# Nanobody replacements against Toxicofera resistin-like beta

The target was resistin-like beta from Toxicofera, and the sequence used may be one domain of the protein. The binder was a 117-residue nanobody (VHH), numbered sequentially along its chain and not by an antibody scheme. All structures and binding outcomes here came from computation, and none was measured.

Target sequence: MKKLFIFLLFTILLFEKYANTQTCEIDKVIELKTKKMIDSAVSSYRPKLVCQSAFARGAFVACPSGFLPTSCACGMACGSWDIRQDSICHCQCANIDWTSARCCKIS

Starting nanobody: QVQLAESGGGLVQPGGSLRLSCSASGGTFKVPNMGWYRQAPGKQRELVASIAGLYDGLTNYADSVKGRFTISRDNVEKRVYLEMNNLKPEDTAVYYCNAFEGATEYWGQGTQVTVSS

A model of the two together, with the target as the first chain:
């Protein structure tokens, strides 16, 4: 009885040591596989900046739906502009003849 | 291809009112930058009113029409309107609808407005 009990205690302790070792190896495999999956997903996701110009006569021009203005240009040698409502270029000088916007999106 | 057509012009007495309409056809009518221009005989075409943006858009008016003219749009009916009140003889001109889709400019053929006694 005592010898069998001591033997079972040793086998339980050896099994715990073996199980902890396998858990560490499984963690490394999971990390490697996860890294490969993430690298593959990131590598295949290739967002690009798509831009086009928008023009209007007068002091305002709006970008098309889904695009945001990154910069504006103004006629009459006007260098003073702002962006309204995150979508509309506004040229601030008097008597503006035209306004243009560089409209961009991530696709 | 966007195509623009104006309507609602005519002869009116000074102090009267007219409502011009511009219909757009071809492609989708989701053109955020539209305006009304006018040209009197022997003069350059000039801005009357413009609207930028499809929904909460910003409007701009020539000083000579502020408080008398109103530009608006109806995205359901695919129209842009110019409501002209308190008309004066100097408002006599051919009125043109204008739109930009990106960098491409479109014009209608014009509608005559005559303000005369």
């Amino acid at each position: 009885m005592k010898k069998l009990f001591i033997f079972l205690l040793f086998t339980i302790l050896l099994f715990e040591k073996y199980a902890n070792t396998q858990t560490c190896e499984i963690d490394k495999v999971i990390e490697l596989k996860t890294k490969k999956m993430i690298d593959s997903a990131v590598s295949s996701y290739r967002p690009k900046l798509v831009c086009q110009s928008a023009f209007a006569r007068g002091a305002f021009v709006a970008c098309p739906s889904g695009f945001l203005p990154t910069s504006c240009a103004c006629g009459m040698a006007c260098g003073s502009w702002d962006i309204r409502q995150d979508s509309i270029c506004h040229c601030q000088c008097a008597n503006i003849d035209w306004t243009s916007a560089r409209c961009c999106k991530i696709s | 291809q966007v195509q623009l057509a104006e309507s609602g012009g005519g002869l009116v007495q000074p102090g009267g009112s007219l409502r011009l309409s511009c219909s757009a056809s071809g492609g989708t009518f989701k053109v955020p930058n539209m305006g009304w221009y006018r040209q009197a005989p022997g003069k350059q075409r000039e801005l009357v009113a413009s609207i930028a943006g499809l929904y909460d858009g910003l409007t701009n008016y020539a000083d000579s029409v502020k408080g008398r003219f109103t530009i608006s749009r109806d995205n359901v009916e695919k129209r842009v309107y110019l409501e002209m009140n308190n008309l004066k003889p100097e408002d006599t001109a051919v009125y043109y609808c204008n739109a930009f889709e990106g960098a491409t400019e479109y014009w209608g053929q014009g509608t005559q407005v005559t303000v005369s006694s």

The site on the target comprised a strand segment from Phe55 to Arg57, the loop carrying Phe60, Val61 and Ala62, and a patch formed by Arg84, Gln85 and Ile88. The starting nanobody covered the strand with CDR3, where Phe100 lay against it and Gly102 made a backbone-to-backbone hydrogen bond. Asn33 of CDR1 met the loop, while CDR2 reached both the loop and the patch.

## N33L + E105Y

N33L + E105Y ranked lower than the starting design, which remained the current lead. The binder's Asn33 had rested on target Ala56, Val61 and Ala62 and hydrogen-bonded to the Ala62 backbone, while Glu105 had formed a salt bridge with target Arg57. Leucine cannot make that side-chain bond, and tyrosine lacks the charge. Either loss may have mattered, but the variant could not be placed reliably on the target.

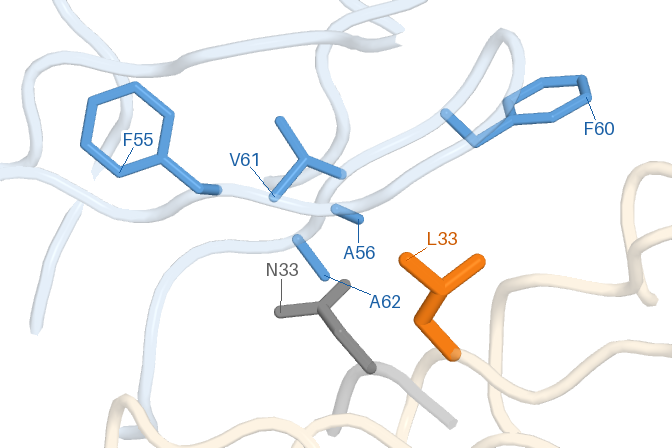
N33L near target Ala56, Val61 and Ala62, with the old side chain in gray, the new one in orange and target residues in blue. Only one of the repeated predictions is pictured each time, with dashes for its possible hydrogen bonds; the text counts only contacts that most of the models share.

## P32L + F100W + G102S

P32L + F100W + G102S gave a predicted loss. In the binder, Pro32 had only grazed target Ala62 to Pro64, whereas Phe100 had covered Phe55 to Arg57 and Gly102 had bonded to the target's Phe55 backbone. No dependable binding mode emerged. A larger ring and a new side chain at the glycine may have crowded the approach of CDR3 to the strand.

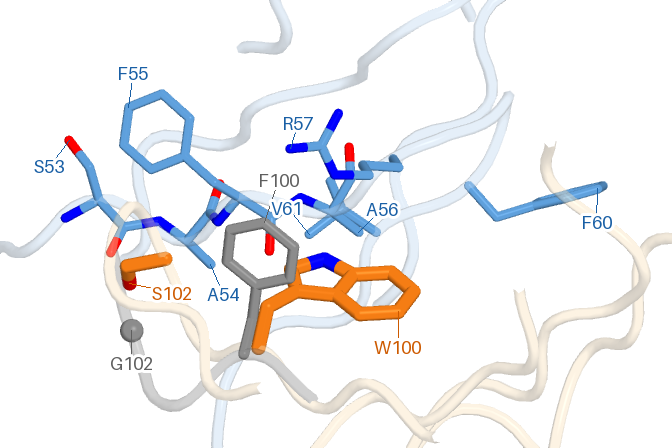
F100W and G102S beside target Ser53 to Arg57, with the variant laid onto the earlier design's pose.

## N33R + G53Y + F100R

N33R + G53Y + F100R was inferior by the score, and its position on the target was uncertain. It removed the binder's hydrogen-bonding Asn33 and aromatic Phe100, and put a ring at Gly53, which had just brushed target Ala62. Two added positive charges would plausibly suit neither the largely nonpolar surface nor the nearby target Arg57.

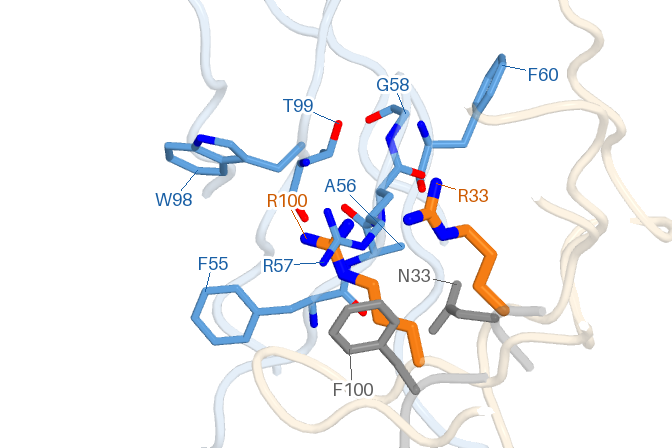
N33R and F100R near target Phe55, Ala56, Arg57 and Phe60, overlaid on the earlier design's pose.

## G53F + L58F + F100H

G53F + L58F + F100H was expected to be a weaker binder. The nanobody's Leu58 had sat against target Phe60, Arg84, Gln85 and Ile88. This variant enlarged it, added bulk at Gly53 and gave position 100 a smaller, more polar ring. With no trustworthy complex, the effects could not be separated.

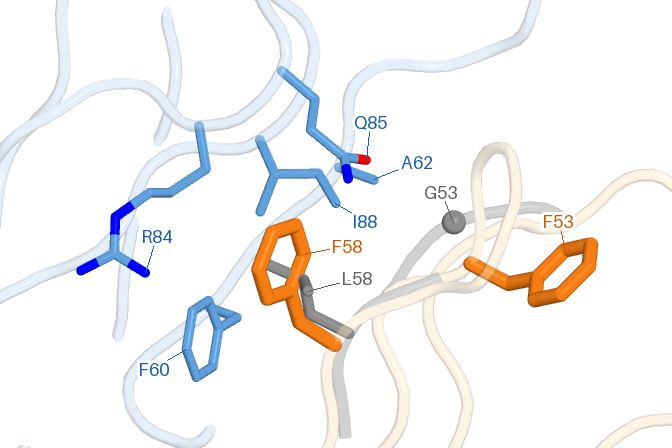
L58F and G53F with target Phe60, Ala62, Arg84, Gln85 and Ile88.

## N33L + G53L

N33L + G53L was expected to hurt binding. Both binder positions had faced target Ala62, and the model found no clear placement once they became leucines. The extra nonpolar surface may not have compensated for losing the Asn33 hydrogen bond, or CDR2 may have needed the small size and flexibility of glycine.

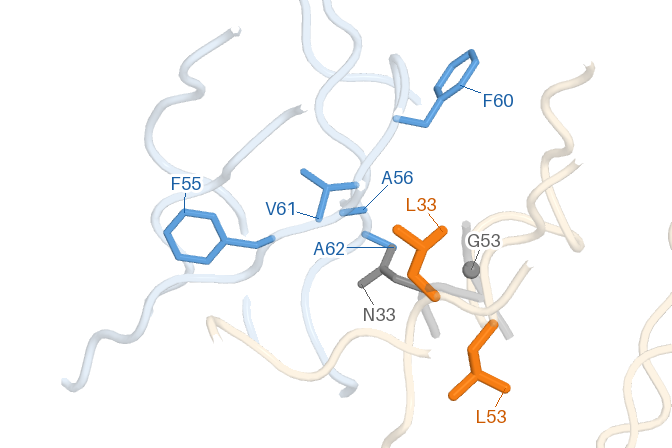
N33L and G53L near target Phe60, Val61 and Ala62, shown on the earlier design's pose.

## P32A + L58F + A103L

P32A + L58F + A103L ranked about level with the current lead and was not carried forward. The binder's Phe58 met the same target residues as leucine had, and Ala32 still skimmed target Ala62. Leu103 leaned on target Ser53, where alanine had touched Phe55. These positions appeared to have some latitude, although small opposing effects could have cancelled.

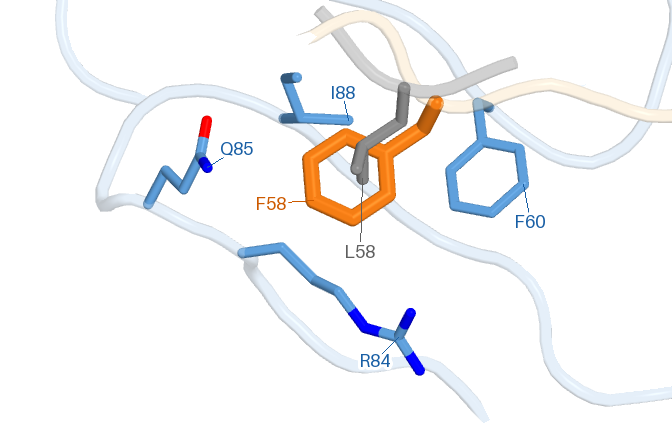
L58F among target Phe60, Arg84, Gln85 and Ile88.

## D56S + F100L + A103G

D56S + F100L + A103G led to a predicted loss. The binder's Asp56 had bonded to target Gln85 through its backbone, which serine could in principle also do. Both CDR3 replacements, however, trimmed side chains that had lain on target Phe55. Thinner coverage of that ring was a possible cause, though the resulting complex was too uncertain to confirm it.

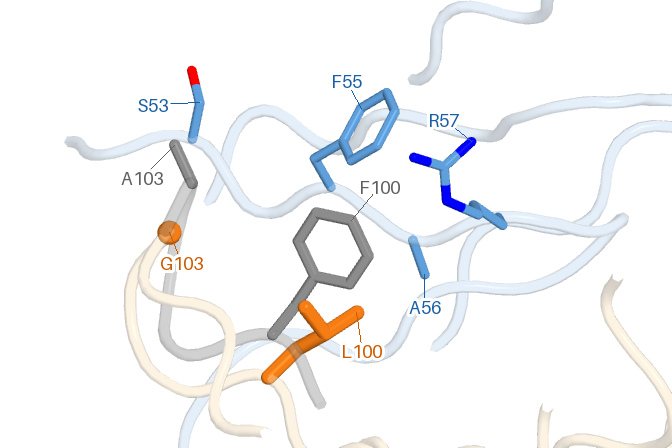
F100L and A103G next to target Ser53, Phe55, Ala56 and Arg57.

## F100Y + A103T

F100Y + A103T gave a predicted gain and became the current lead. The binder's Tyr100 kept the phenylalanine's contacts with target Phe55, Ala56 and Arg57 and added a hydrogen bond to the Arg57 backbone. Thr103 retained the contact with target Phe55 and also reached Ser53, while the binder's Glu105 now packed against Arg57.

Each replacement preserved a nonpolar surface while adding a hydroxyl, which plausibly suited a strand offering both an aromatic ring and polar groups. Neither was tested alone, so the gain belonged to the pair.

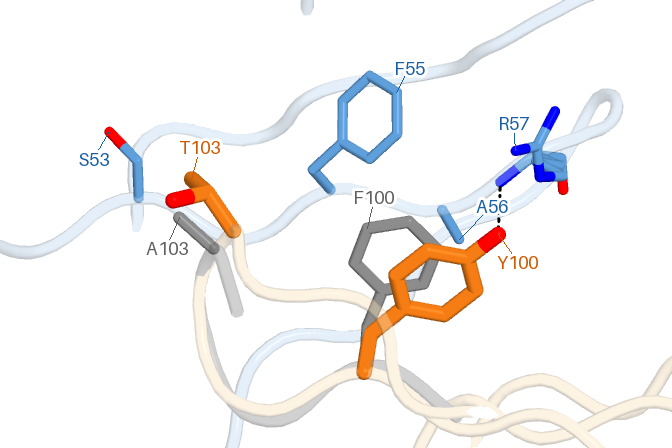
F100Y and A103T against target Ser53, Phe55, Ala56 and Arg57.

## L54H + Y100R

L54H + Y100R ranked far lower than the current lead and had no well-defined binding position. The binder's Leu54 had only a glancing contact with target Ser65, but Tyr100 had supplied both ring packing and a hydrogen bond. Arginine gave up the ring and brought a like charge near target Arg57, making it the likelier, though unproven, cause.

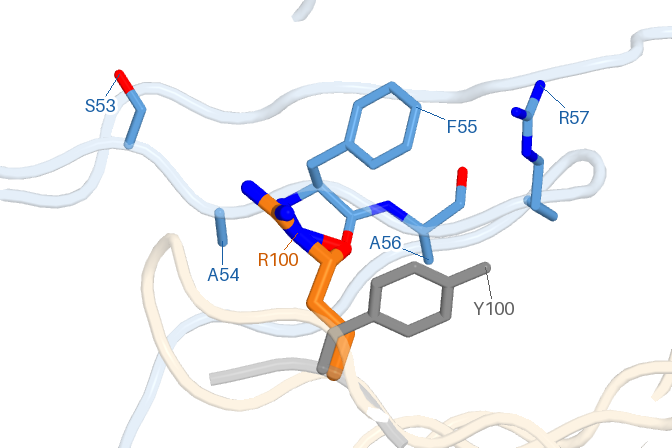
Y100R alongside target Ser53 to Arg57.

## V31H + P32F

V31H + P32F was expected to hurt binding greatly. The binder's Val31 had made no consistent contact, while Pro32 had rested on target Ala62 in the current lead. Replacing proline and introducing adjacent rings could have reshaped CDR1, but the model did not settle on a complex, and the old contacts explained little.

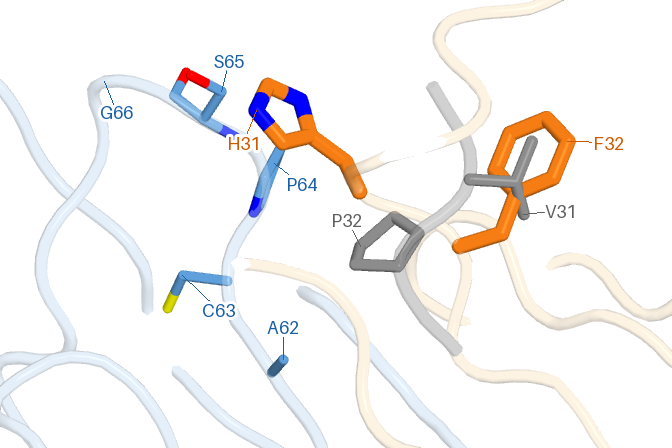
V31H and P32F near target Ala62 to Gly66, superposed on the earlier design's pose.

## G53M + L58F + Y100I

G53M + L58F + Y100I brought a large predicted loss, with no reliable placement. The binder's Phe58 had already appeared in a variant that held its rank, which shifted suspicion to the other replacements. Methionine added bulk beside target Ala62, and isoleucine offered neither the flat ring nor the hydroxyl that Tyr100 had presented to the target strand.

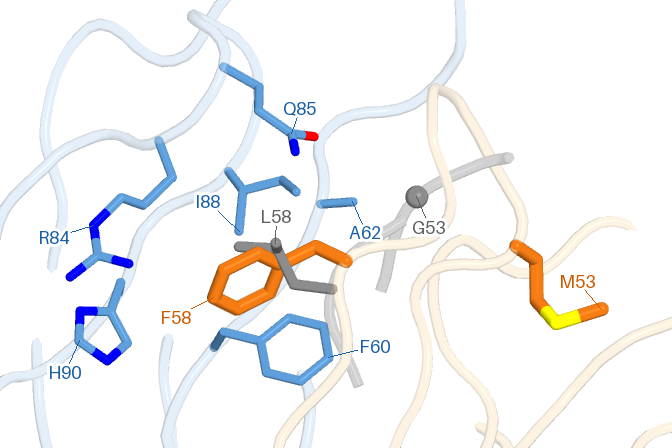
L58F and G53M near target Phe60, Ala62, Gln85 and Ile88.

## G53V + G102L

G53V + G102L was far inferior by the score. The binder's Gly53 had lain at the edge of target Ala62, and Gly102 had paired with the backbone of target Phe55. Glycine permits close approaches and backbone angles that branched residues resist, so either loop may have been distorted. No convincing complex was available to show which.

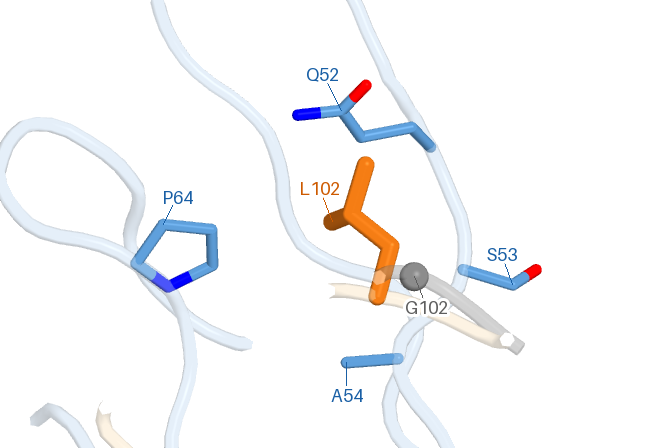
G102L near target Gln52, Ser53, Ala54 and Pro64.

## V31H + Y55F + G57D

V31H + Y55F + G57D was expected to be a much weaker binder, and its docking was unresolved. None of the binder's Val31, Tyr55 and Gly57 had touched the target consistently, so lost contacts did not explain the result. An indirect effect, such as aspartate altering the CDR2 turn, was possible.

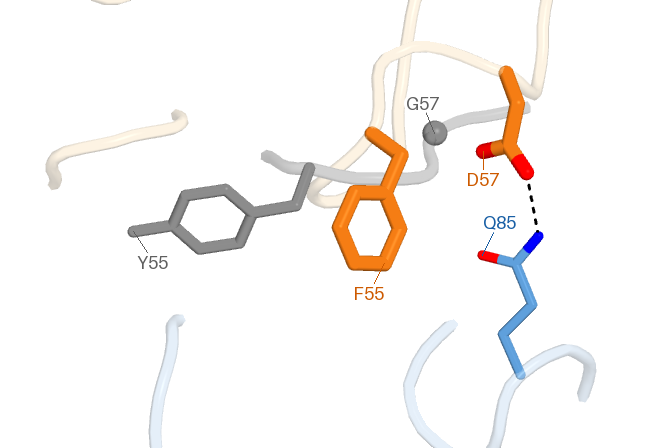
G57D and Y55F with target Gln85.

## A52W + Y100L

A52W + Y100L produced a large predicted loss. The binder's Ala52 had fitted against target Phe60 and Val61, where tryptophan may have been too large. Leucine also removed the ring and hydroxyl with which Tyr100 had engaged target Phe55 to Arg57. Either could have left the variant without a settled position.

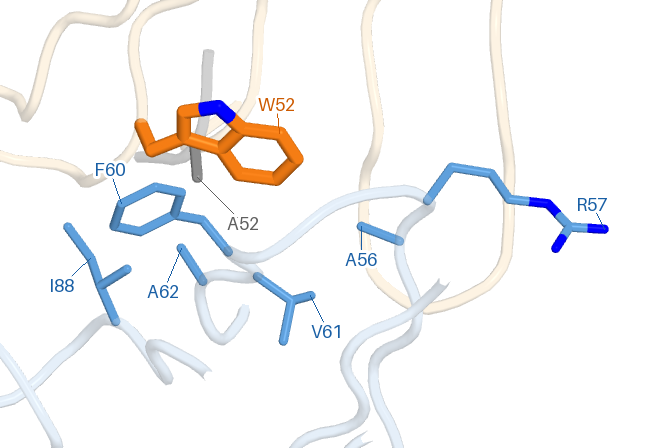
A52W near target Phe60, Val61, Ala62 and Ile88.

## V31H + P32F + Y55F

V31H + P32F + Y55F ranked far higher and became the current lead, retaining Tyr100 and Thr103. The binder's His31 hydrogen-bonded to the backbone of target Cys63 and lay against Pro64 and Ser65. The binder's Phe55 settled onto target Gln85 and Ile88. Neither position had held a steady contact before, whereas Phe32 gave up the contact that proline had made with target Ala62.

The nanobody also shifted on the target. Its Thr28 reached target Ser65, its Leu47 met Arg57, and its Ser50 bonded to the Arg57 backbone. In exchange, it lost the contacts of its Tyr37 with Arg57 and its Ala52 with Val61, along with the bond from its Asp56 to Gln85.

V31H + P32F had ranked far lower, so Y55F made the difference in this background. Removing the hydroxyl may have let the ring sit more comfortably against the nonpolar target Ile88. Yet V31H and Y55F had also fared badly alongside G57D, suggesting that the gain depended on the combination.

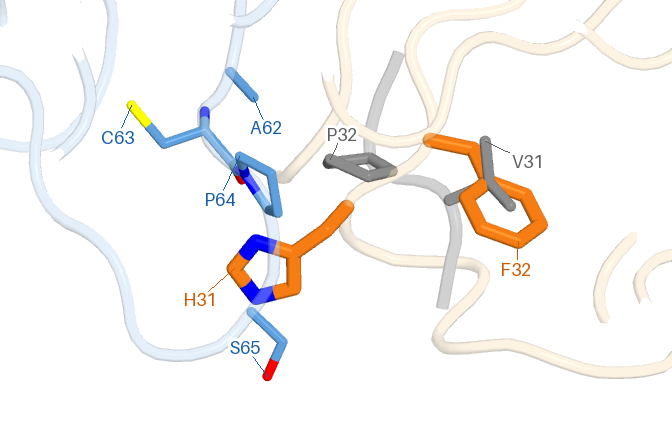
V31H and P32F beside target Ala62, Cys63, Pro64 and Ser65.

## T28S + H31N + L58R

T28S + H31N + L58R ranked far lower and yielded no credible complex. The binder's Thr28 and His31 had held target Cys63 to Ser65, and their smaller replacements offered less surface to pack there. Arginine put a charge where the binder's Leu58 had met the nonpolar target Phe60 and Ile88. Any of these could have contributed.

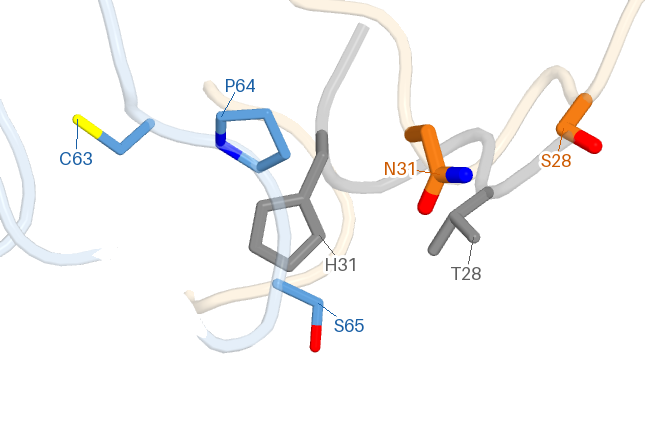
H31N and T28S with target Cys63, Pro64 and Ser65.

## L58W + G102V

L58W + G102V was expected to be a much weaker binder, and its placement was unclear. Tryptophan may have overfilled the binder's Leu58 site against target Phe60 and Ile88, although phenylalanine had fitted in an earlier background. Valine may have hindered the backbone pairing of the binder's Gly102 with target Phe55.

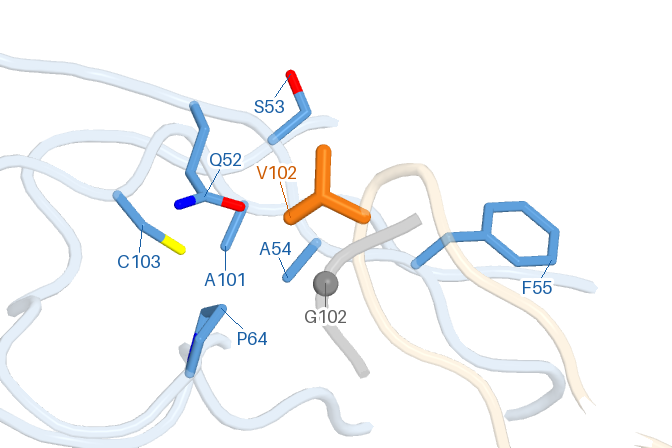
G102V near target Gln52 to Phe55, with the variant laid onto the earlier design's pose.

## The final design

The best design overall carried V31H + P32F + Y55F + F100Y + A103T. It ranked far higher than the start, and its interface was predicted with moderate confidence.

Final nanobody: QVQLAESGGGLVQPGGSLRLSCSASGGTFKHFNMGWYRQAPGKQRELVASIAGLFDGLTNYADSVKGRFTISRDNVEKRVYLEMNNLKPEDTAVYYCNAYEGTTEYWGQGTQVTVSS

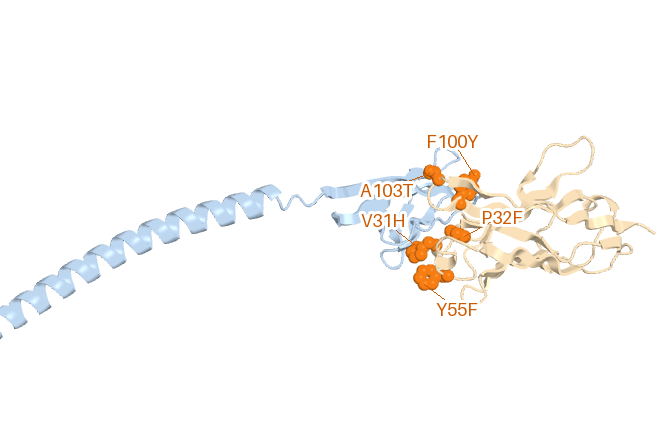
The whole final complex, with the target in pale blue, the binder in pale orange and the side chains that differ from the start as orange spheres.

## What the predictions favored

Along the target strand, the predictions favored a six-membered aromatic ring at binder position 100, covering target Phe55, and glycine at 102 for backbone pairing. Tyrosine at 100 with threonine at 103 ranked best, although the tyrosine's hydrogen bond did not persist in the final complex. The binder's Leu47 and Ser50 held target Arg57.

On the target loop from Ala62 to Ser65, they favored side chains able to both pack and hydrogen-bond to backbone, namely the binder's Asn33 and His31, supported by Thr28. Around target Phe60 and Ile88, they favored nonpolar residues: a small Ala52, with Leu54, Phe55 and Leu58. The binder's His31, Phe32 and Phe55 gave a predicted gain only as a set.

The changes to avoid were replacing the binder's Asn33, Gly53 or Gly102, putting anything other than phenylalanine or tyrosine at 100, and placing tryptophan at 52 or 58 or arginine at 58. Every variant with one of these ranked lower, but each also carried other replacements, so no single one was shown to be responsible.